# Mutating a nanobody against the phosphocarrier protein HPr

The nanobody studied here covers a surface of HPr from Halobacteria formed by two helices, a neighboring strand and a loop. This surface mixes nonpolar side chains with polar and charged ones.

Target sequence: MERTVTVVPEDGLHARPASKFVETANKFDADVQLGRADEDDLVPAASMLAVTGLGVGHDESVRLVAEGDDAEAALDALEDILSTPEAKQ

Starting nanobody: QVQLVESGGGMVQPGGSLRLSCAASGFTFSDFNMSWVRRAPGKGPEWVSYINDDGSTKLYADSVKGRFTISRDNAKNTLYLQMNSLKPEDTALYYCAREPNVDDREIYWGQGTQVTVSS

Computed backbone of the complex, before any changes:
């Protein structure tokens, strides 16, 4: 199951938005991976170092890929985080 | 104080192997997930591998899958990275890094150990 999401938080996938993303990913049983939309390489959403290491900024797009029984719920929650301005989180 | 000290780097020919070690102190090692991160010349940090606190989950970047193996020994407070079939593109400074958890959100890493793969 896959989605492409534009990153809205002002800090991109760094600092608090990245921390919230990683914590949320760890609440689900699904295996969630992400990568930059223009690249094939994926990293685990469970690792703060992997997520911040992508270097994704504000207004850049990521590809989210999830597998598992709760994959749709995981993607819904993670897309909501990425699509919500940092101040409203 | 948290300390992470990497070792085991060196110079090796393509196809060779190295085993990196990371000695951890100043915190309860078994409470933390760990990663290896590398920096190639002129590039930013690249996540390489992840292992959870009891070692039951191990994850790898696509570029190293099948060649690298992460492991840990919680009794010895040591993290390991076995690197096989090394390629010139694996040349980098390799860091042992402590993943944040709900009780401690700071990320720590050591000074790094240099791995150079060249003919």
């Amino acid at each position: 199951m896959e989605r492409t999401v534009t990153v809205v938080p002002e800090d991109g996938l760094h600092a608090r938005p990245a921390s919230k993303f990683v914590e949320t990913a760890n609440k689900f049983d699904a295996d969630v991976q992400l990568g930059r939309a223009d690249e094939d390489d994926l990293v685990p959403a469970a690792s703060m170092l992997a997520v911040t290491g992508l270097g994704v900024g504000h207004d850049e797009s990521v590809r989210l890929v999830a597998e598992g029984d709760d994959a749709e719920a995981a993607l819904d929650a993670l897309e909501d985080i990425l699509s919500t301005p940092e101040a409203k989180q | 104080q948290v300390q992470l000290v990497e070792s085991g780097g060196g110079m090796v020919q393509p196809g060779g192997s190295l085993r990196l070690s990371c000695a951890a102190s100043g915190f309860t090692f078994s409470d933390f997930n760990m990663s290896w991160v590398r920096r190639a010349p002129g590039k930013g940090p690249e996540w390489v591998s992840y292992i959870n606190d009891d070692g039951s989950t191990k994850l790898y970047a696509d570029s190293v899958k099948g060649r690298f193996t992460i492991s840990r020994d919680n009794a010895k407070n040591t993290l390991y990275l076995q690197m096989n079939s090394l390629k010139p593109e694996d040349t980098a400074l390799y860091y042992c890094a402590r993943e944040p958890n709900v009780d401690d959100r700071e990320i720590y890493w050591g000074q790094g150990t240099q791995v150079t793969v060249s003919s």

All structures and binding effects described here are computed, not measured. Numbering is sequential along each chain and follows no antibody scheme. Each design is made from, and compared with, the best one so far, called the parent sequence. Mutations are always in the binder.

## Design 1: V102L

V102, in CDR3, has no stable contact with the target. With leucine here, predicted affinity is essentially unchanged. The longer side chain reaches target E23 to no evident benefit, and valine stays.

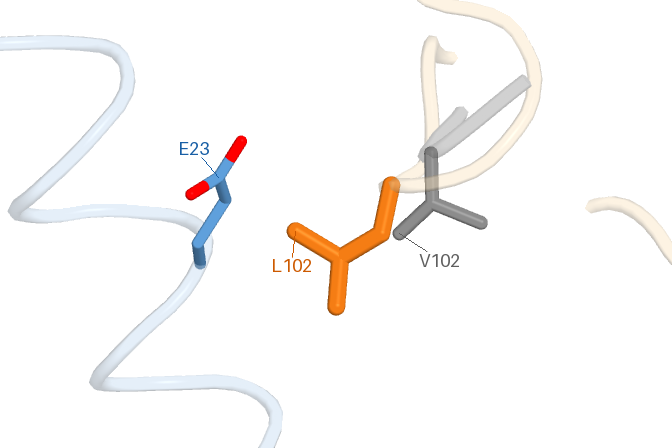
V102L beside target E23, with the old side chain gray, the new one orange and the target blue. The close-ups each come from a single predicted structure, whose polar contacts are dashed; the text goes by what most predictions agree on, which may be fewer bonds.

## Design 2: Y50S

Y50, in CDR2, rests against target S47. Serine is predicted to impair binding and is not kept. The variant cannot be placed reliably on HPr, perhaps because the interface needs the aromatic ring's broad packing surface.

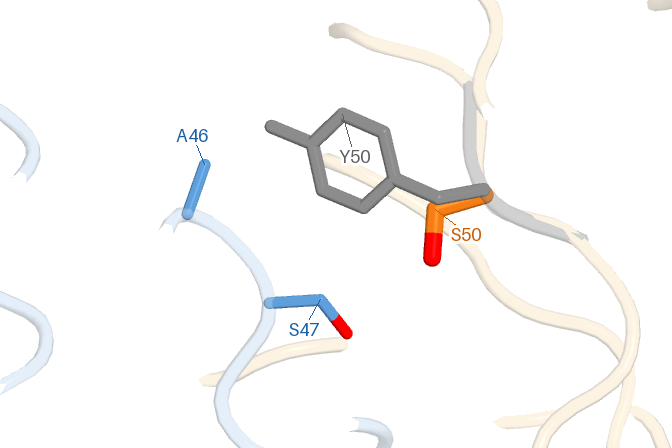
Y50S overlaid on the parent's pose, near target A46 and S47.

## Design 3: P100I

P100, in CDR3, contacts target M48. Predicted affinity increases with isoleucine, and this design becomes the parent sequence.

I100 lies against target V22. Elsewhere, binder N33 gains a hydrogen bond to target N26, while binder L59 and V102 meet target Q33 and N26, respectively. Exchanging rigid proline for a branched hydrophobic residue probably lets the loop settle against the helix.

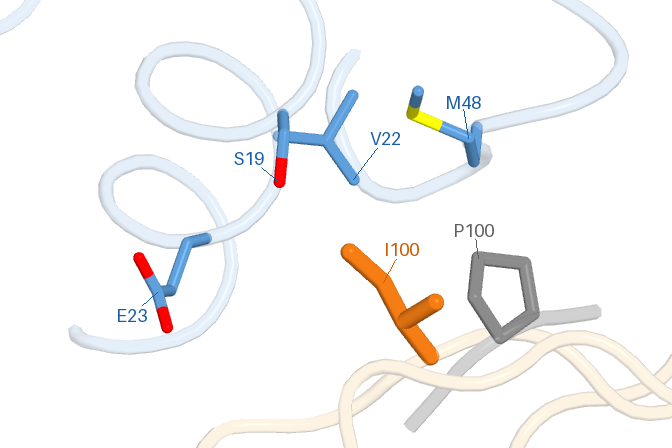
P100I with target S19, V22, E23 and M48.

## Design 4: S35T/Y50F/R105S/I107Q

In the parent, S35 of CDR1 grazes target S47 and L49, and Y50 covers target P44, A46 and S47. In CDR3, R105 forms a salt bridge with target E23, and I107 contacts target M48 and L49. The combination is a poorer predicted binder and is dropped.

T35, F50 and Q107 keep their partners, but S105 hardly reaches target E23, and binder E99 loses its packing against target L49. Polar glutamine may suit the hydrophobic patch poorly, although its effect is not isolated.

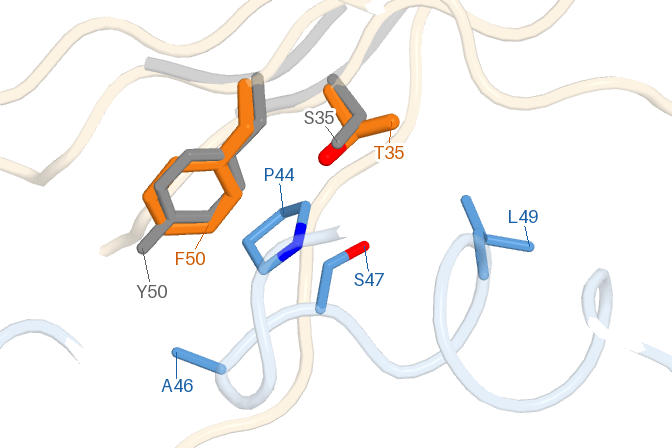
Y50F and S35T with target P44, A46, S47 and L49.

## Design 5: S35G/I100T/V102E/R105L

S35 lightly touches target S47 and L49. Along the target helix, binder I100 meets V22, binder V102 meets N26 and K27, and binder R105 pairs with E23. The predicted effect is strongly negative, so the parent stands.

No dependable binding geometry emerges. Making two nonpolar contact residues polar could be responsible, as could the flexibility of glycine.

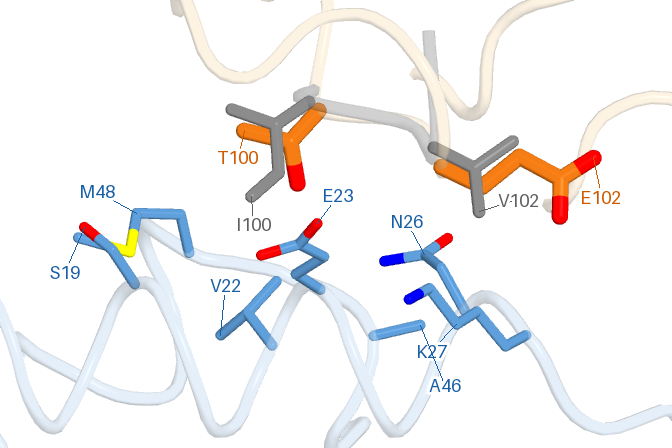
I100T and V102E with target V22, E23, N26 and K27.

## Design 6: N33R

N33, in CDR1, hydrogen-bonds to target N26. Arginine is predicted to destabilize the complex and is set aside. It preserves the hydrogen bond and adds packing against the same residue, so the contacts do not explain the loss.

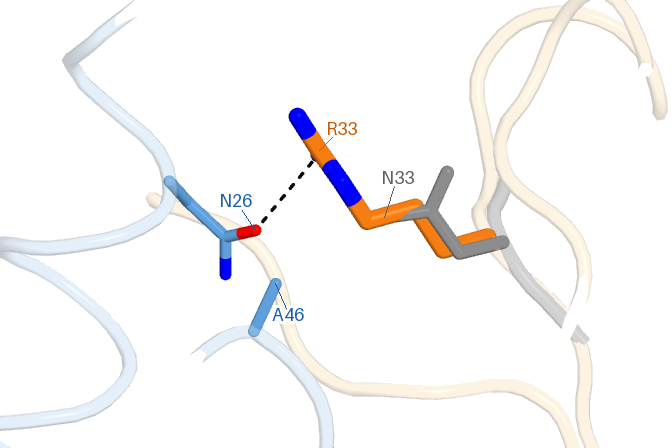
N33R with target N26 and A46.

## Design 7: D31E/N33H/D54N/L59V

Binder D31 in CDR1 and D54 in CDR2 make no lasting target contacts. N33 bonds to target N26, and L59, in CDR2, touches target Q33 and P44. Together the mutations are predicted to improve binding, and all four enter the parent sequence.

H33 retains the hydrogen bond, V59 touches only target P44, and E31 and N54 remain unengaged. Binder W109 loses contact with target L49. These changes offer no clear reason for the gain, which belongs to the set as a whole.

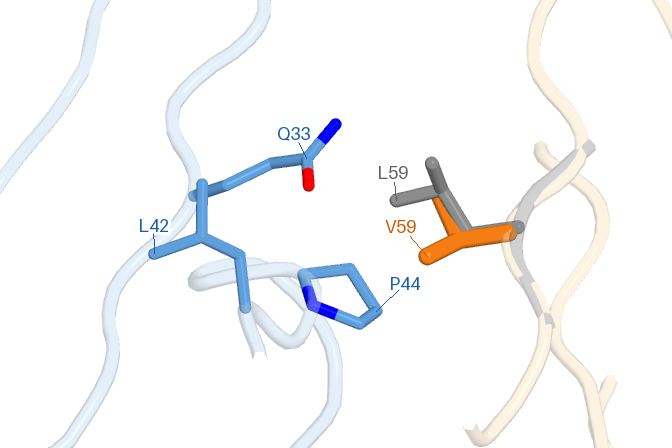
L59V with target Q33, L42 and P44.

## Design 8: E31D/V59L/V102P/D103K

E31 and the CDR3 residue D103 lack steady partners, V59 touches target P44, and V102 rests on target N26 and K27. Predicted affinity decreases, and the parent is retained.

L59 regains target Q33 and binder W109 regains target L49, while D31 and K103 of the binder make no stable contact. P102 keeps target N26 but loses K27. Proline may constrain the loop unfavorably, though the other mutations could also contribute.

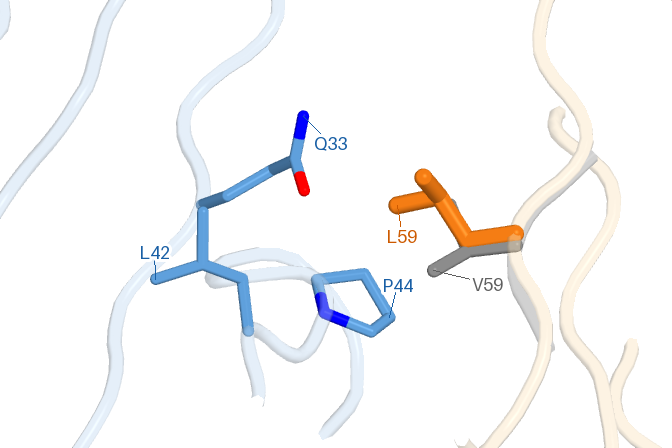
V59L with target Q33, L42 and P44.

## Design 9: R105M

R105 both packs against target E23 and forms a salt bridge with it. The methionine variant is a better predicted binder and becomes the parent sequence.

M105 keeps the packing without the charge pair. An exposed salt bridge often barely repays the cost of displacing water, so a flexible nonpolar chain may serve better here.

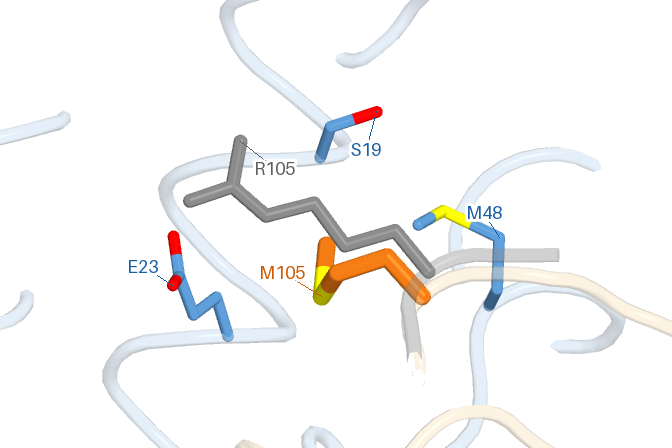
R105M with target S19, E23 and M48.

## Design 10: I100K

I100 sits against target V22. Predicted affinity decreases sharply with lysine, so isoleucine stays.

K100 forms a hydrogen bond to target S19 and a salt bridge to target E23, and touches target M48. These interactions apparently cannot offset the lost hydrophobic contact and the cost of partly burying a charge.

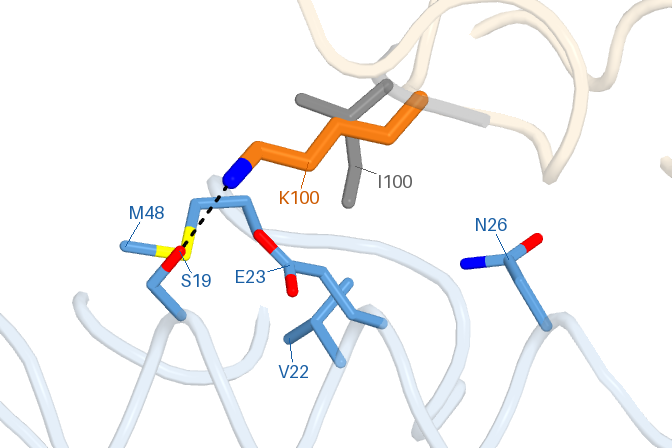
I100K with target S19, V22, E23 and M48.

## Design 11: A97R

A97, at the base of CDR3, just brushes target L49. Arginine is predicted to destabilize the complex greatly and is discarded. The binding orientation becomes uncertain, plausibly because a long, charged side chain has no room beside that leucine.

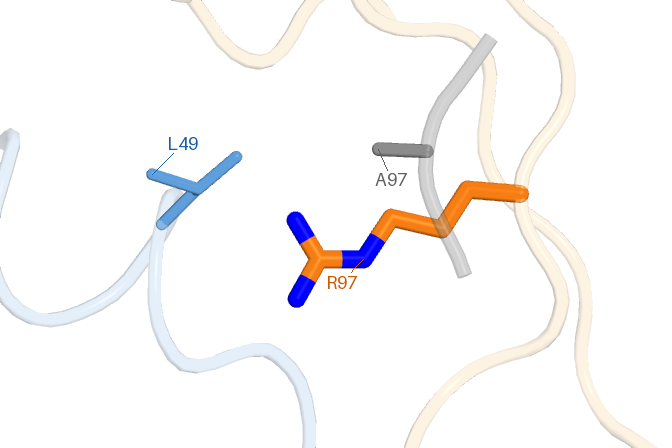
A97R beside target L49.

## Design 12: H33Y/V59Y/E99D/I100Y

H33 bonds to target N26, V59 now touches target Q33 and P44, and I100 meets target V22. E99, in CDR3, lies against target S47 and L49 and hydrogen-bonds to S47 and the backbone of target M48. The predicted effect is negative, leaving the parent unchanged.

Y33 keeps its bond, Y59 bonds to target D31, and D99 adds a bond to the backbone of target L49. However, Y100 moves from target V22 to N26, binder T57 loses target D31, and binder Y50 loses target A46. The bulky rings may shift the interface at a cost that new packing by binder S35, A97 and M105 does not repay.

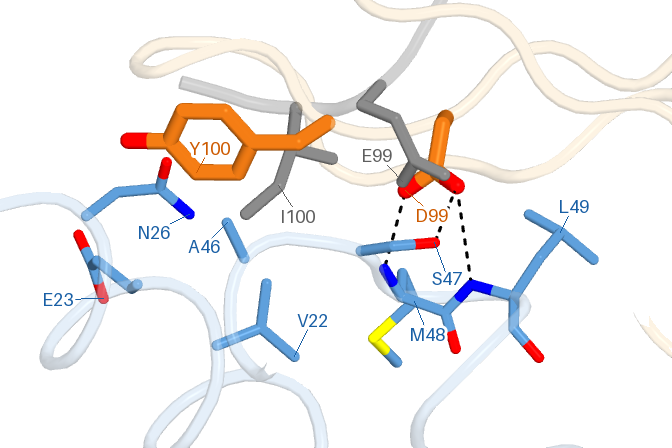
E99D and I100Y with target V22, N26, S47, M48 and L49.

## Design 13: T57R/E99S/V102L/I107F

T57, in CDR2, hydrogen-bonds to target D31, and E99 to target S47 and M48. V102 contacts target N26 and K27, and I107 contacts target M48 and L49. This set is predicted to impair binding severely and is not adopted.

The modelled complex is too uncertain to assign contacts. Serine may be unable to replace the hydrogen bonds of E99, but that is only one possible cause.

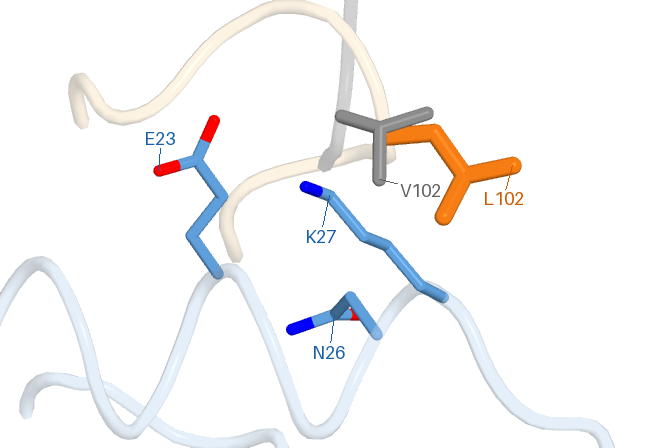
V102L overlaid on the parent's pose, near target E23, N26 and K27.

## Design 14: H33Q/T57N/V59F/I107F

H33 and T57 bond to target N26 and D31, respectively. V59 meets target Q33 and P44, and I107 meets target M48 and L49. The result is a much poorer predicted binder, and the parent stands.

Q33 of the binder keeps its bond and both phenylalanines contact the target, but N57 only grazes target D31. Binder I100 and V102 lose their hold on the helix, suggesting that the larger rings push CDR3 out of position.

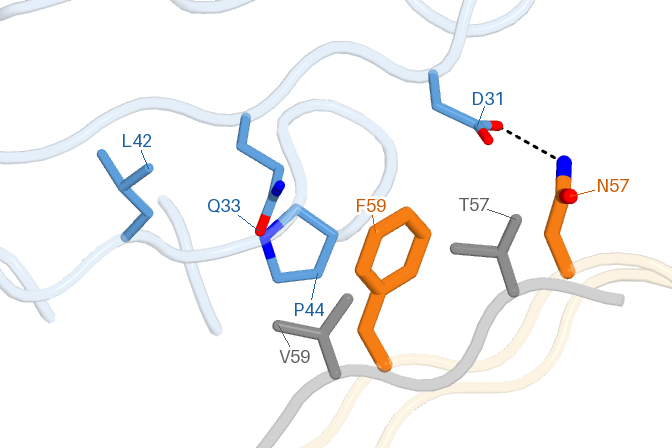
V59F and T57N with target D31, Q33, L42 and P44.

## Design 15: H33D/Y50L/E99V/V102N

H33 and V102 engage target N26, with V102 also touching target K27. Y50 covers target P44, A46 and S47, and E99 bonds to target S47 and M48. Predicted affinity decreases steeply, and none of the mutations is kept.

No reliable arrangement of the complex is found. Valine's side chain cannot hydrogen-bond and leucine lacks tyrosine's flat ring, so several losses may combine.

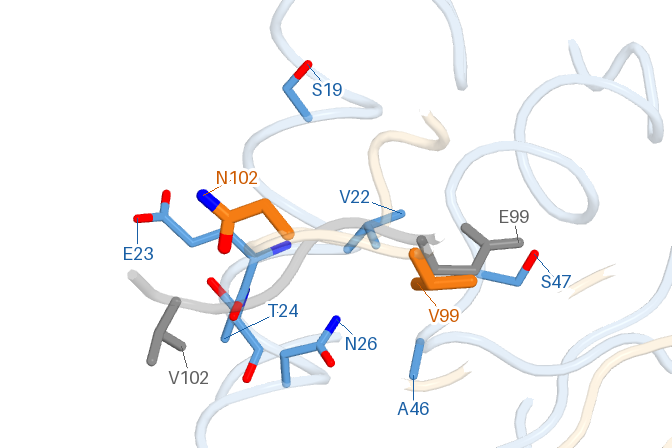
E99V and V102N overlaid on the parent's pose, near target E23, N26 and S47.

## Design 16: T57V

T57 packs against target D31 and hydrogen-bonds to it. The predicted effect of valine is roughly neutral, and threonine remains. The similarly shaped V57 keeps the packing alone, suggesting that the hydrogen bond adds little.

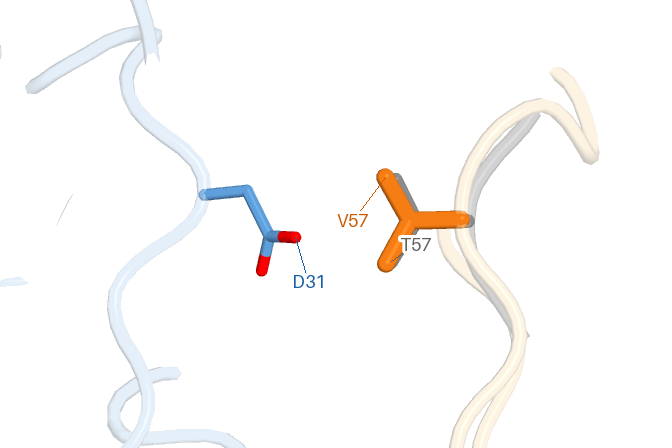
T57V beside target D31.

## Design 17: V59L

V59 lies against target Q33 and P44. Leucine is predicted to impair binding, so valine stays.

L59 has the same partners, leaving the cause unclear. This isolated comparison does suggest that position 59 contributed to the gain in design 7 and the loss in design 8.

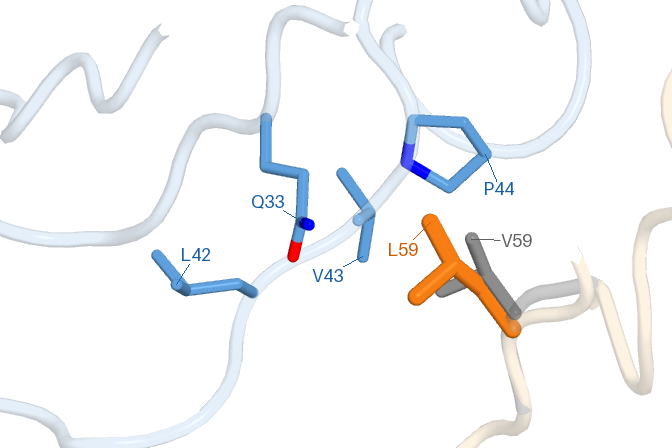
V59L with target Q33, L42, V43 and P44.

## The resulting sequence: D31E/N33H/D54N/L59V/P100I/R105M

Design 9 is the best overall. It is a far better predicted binder than the starting nanobody, and its interface is modelled with confidence.

Final sequence: QVQLVESGGGMVQPGGSLRLSCAASGFTFSEFHMSWVRRAPGKGPEWVSYINDNGSTKVYADSVKGRFTISRDNAKNTLYLQMNSLKPEDTALYYCAREINVDDMEIYWGQGTQVTVSS

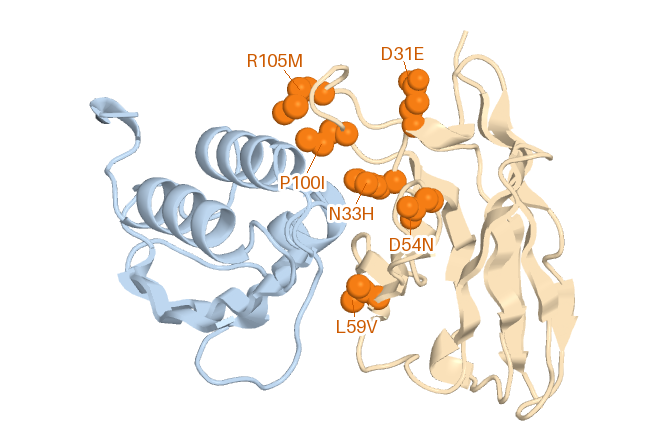
The final complex, with HPr pale blue, the nanobody pale orange and the mutated side chains as orange spheres.

## What HPr wants from a binder

The predictions favor nonpolar cover for target M48 and L49, supplied by binder I107 and the framework residues V37, W47 and W109. Beside this patch, they favor an aromatic ring at binder position 50 and an acidic side chain at 99 that bonds to target S47 and the adjacent backbone, although E99 is never mutated alone.

Along the target helix, the favored binder residues are isoleucine at 100 against target V22, methionine at 105 against target E23, and a nonpolar residue such as valine at 102. Position 33 appears to suit a modestly sized hydrogen-bonding partner for target N26. Valine is preferred over leucine at 59, while 57 accepts threonine or valine.

The predictions disfavor arginine at binder positions 33 and 97, lysine at 100 and serine at 50. On this surface, a close fit appears to matter more than additional salt bridges or hydrogen bonds.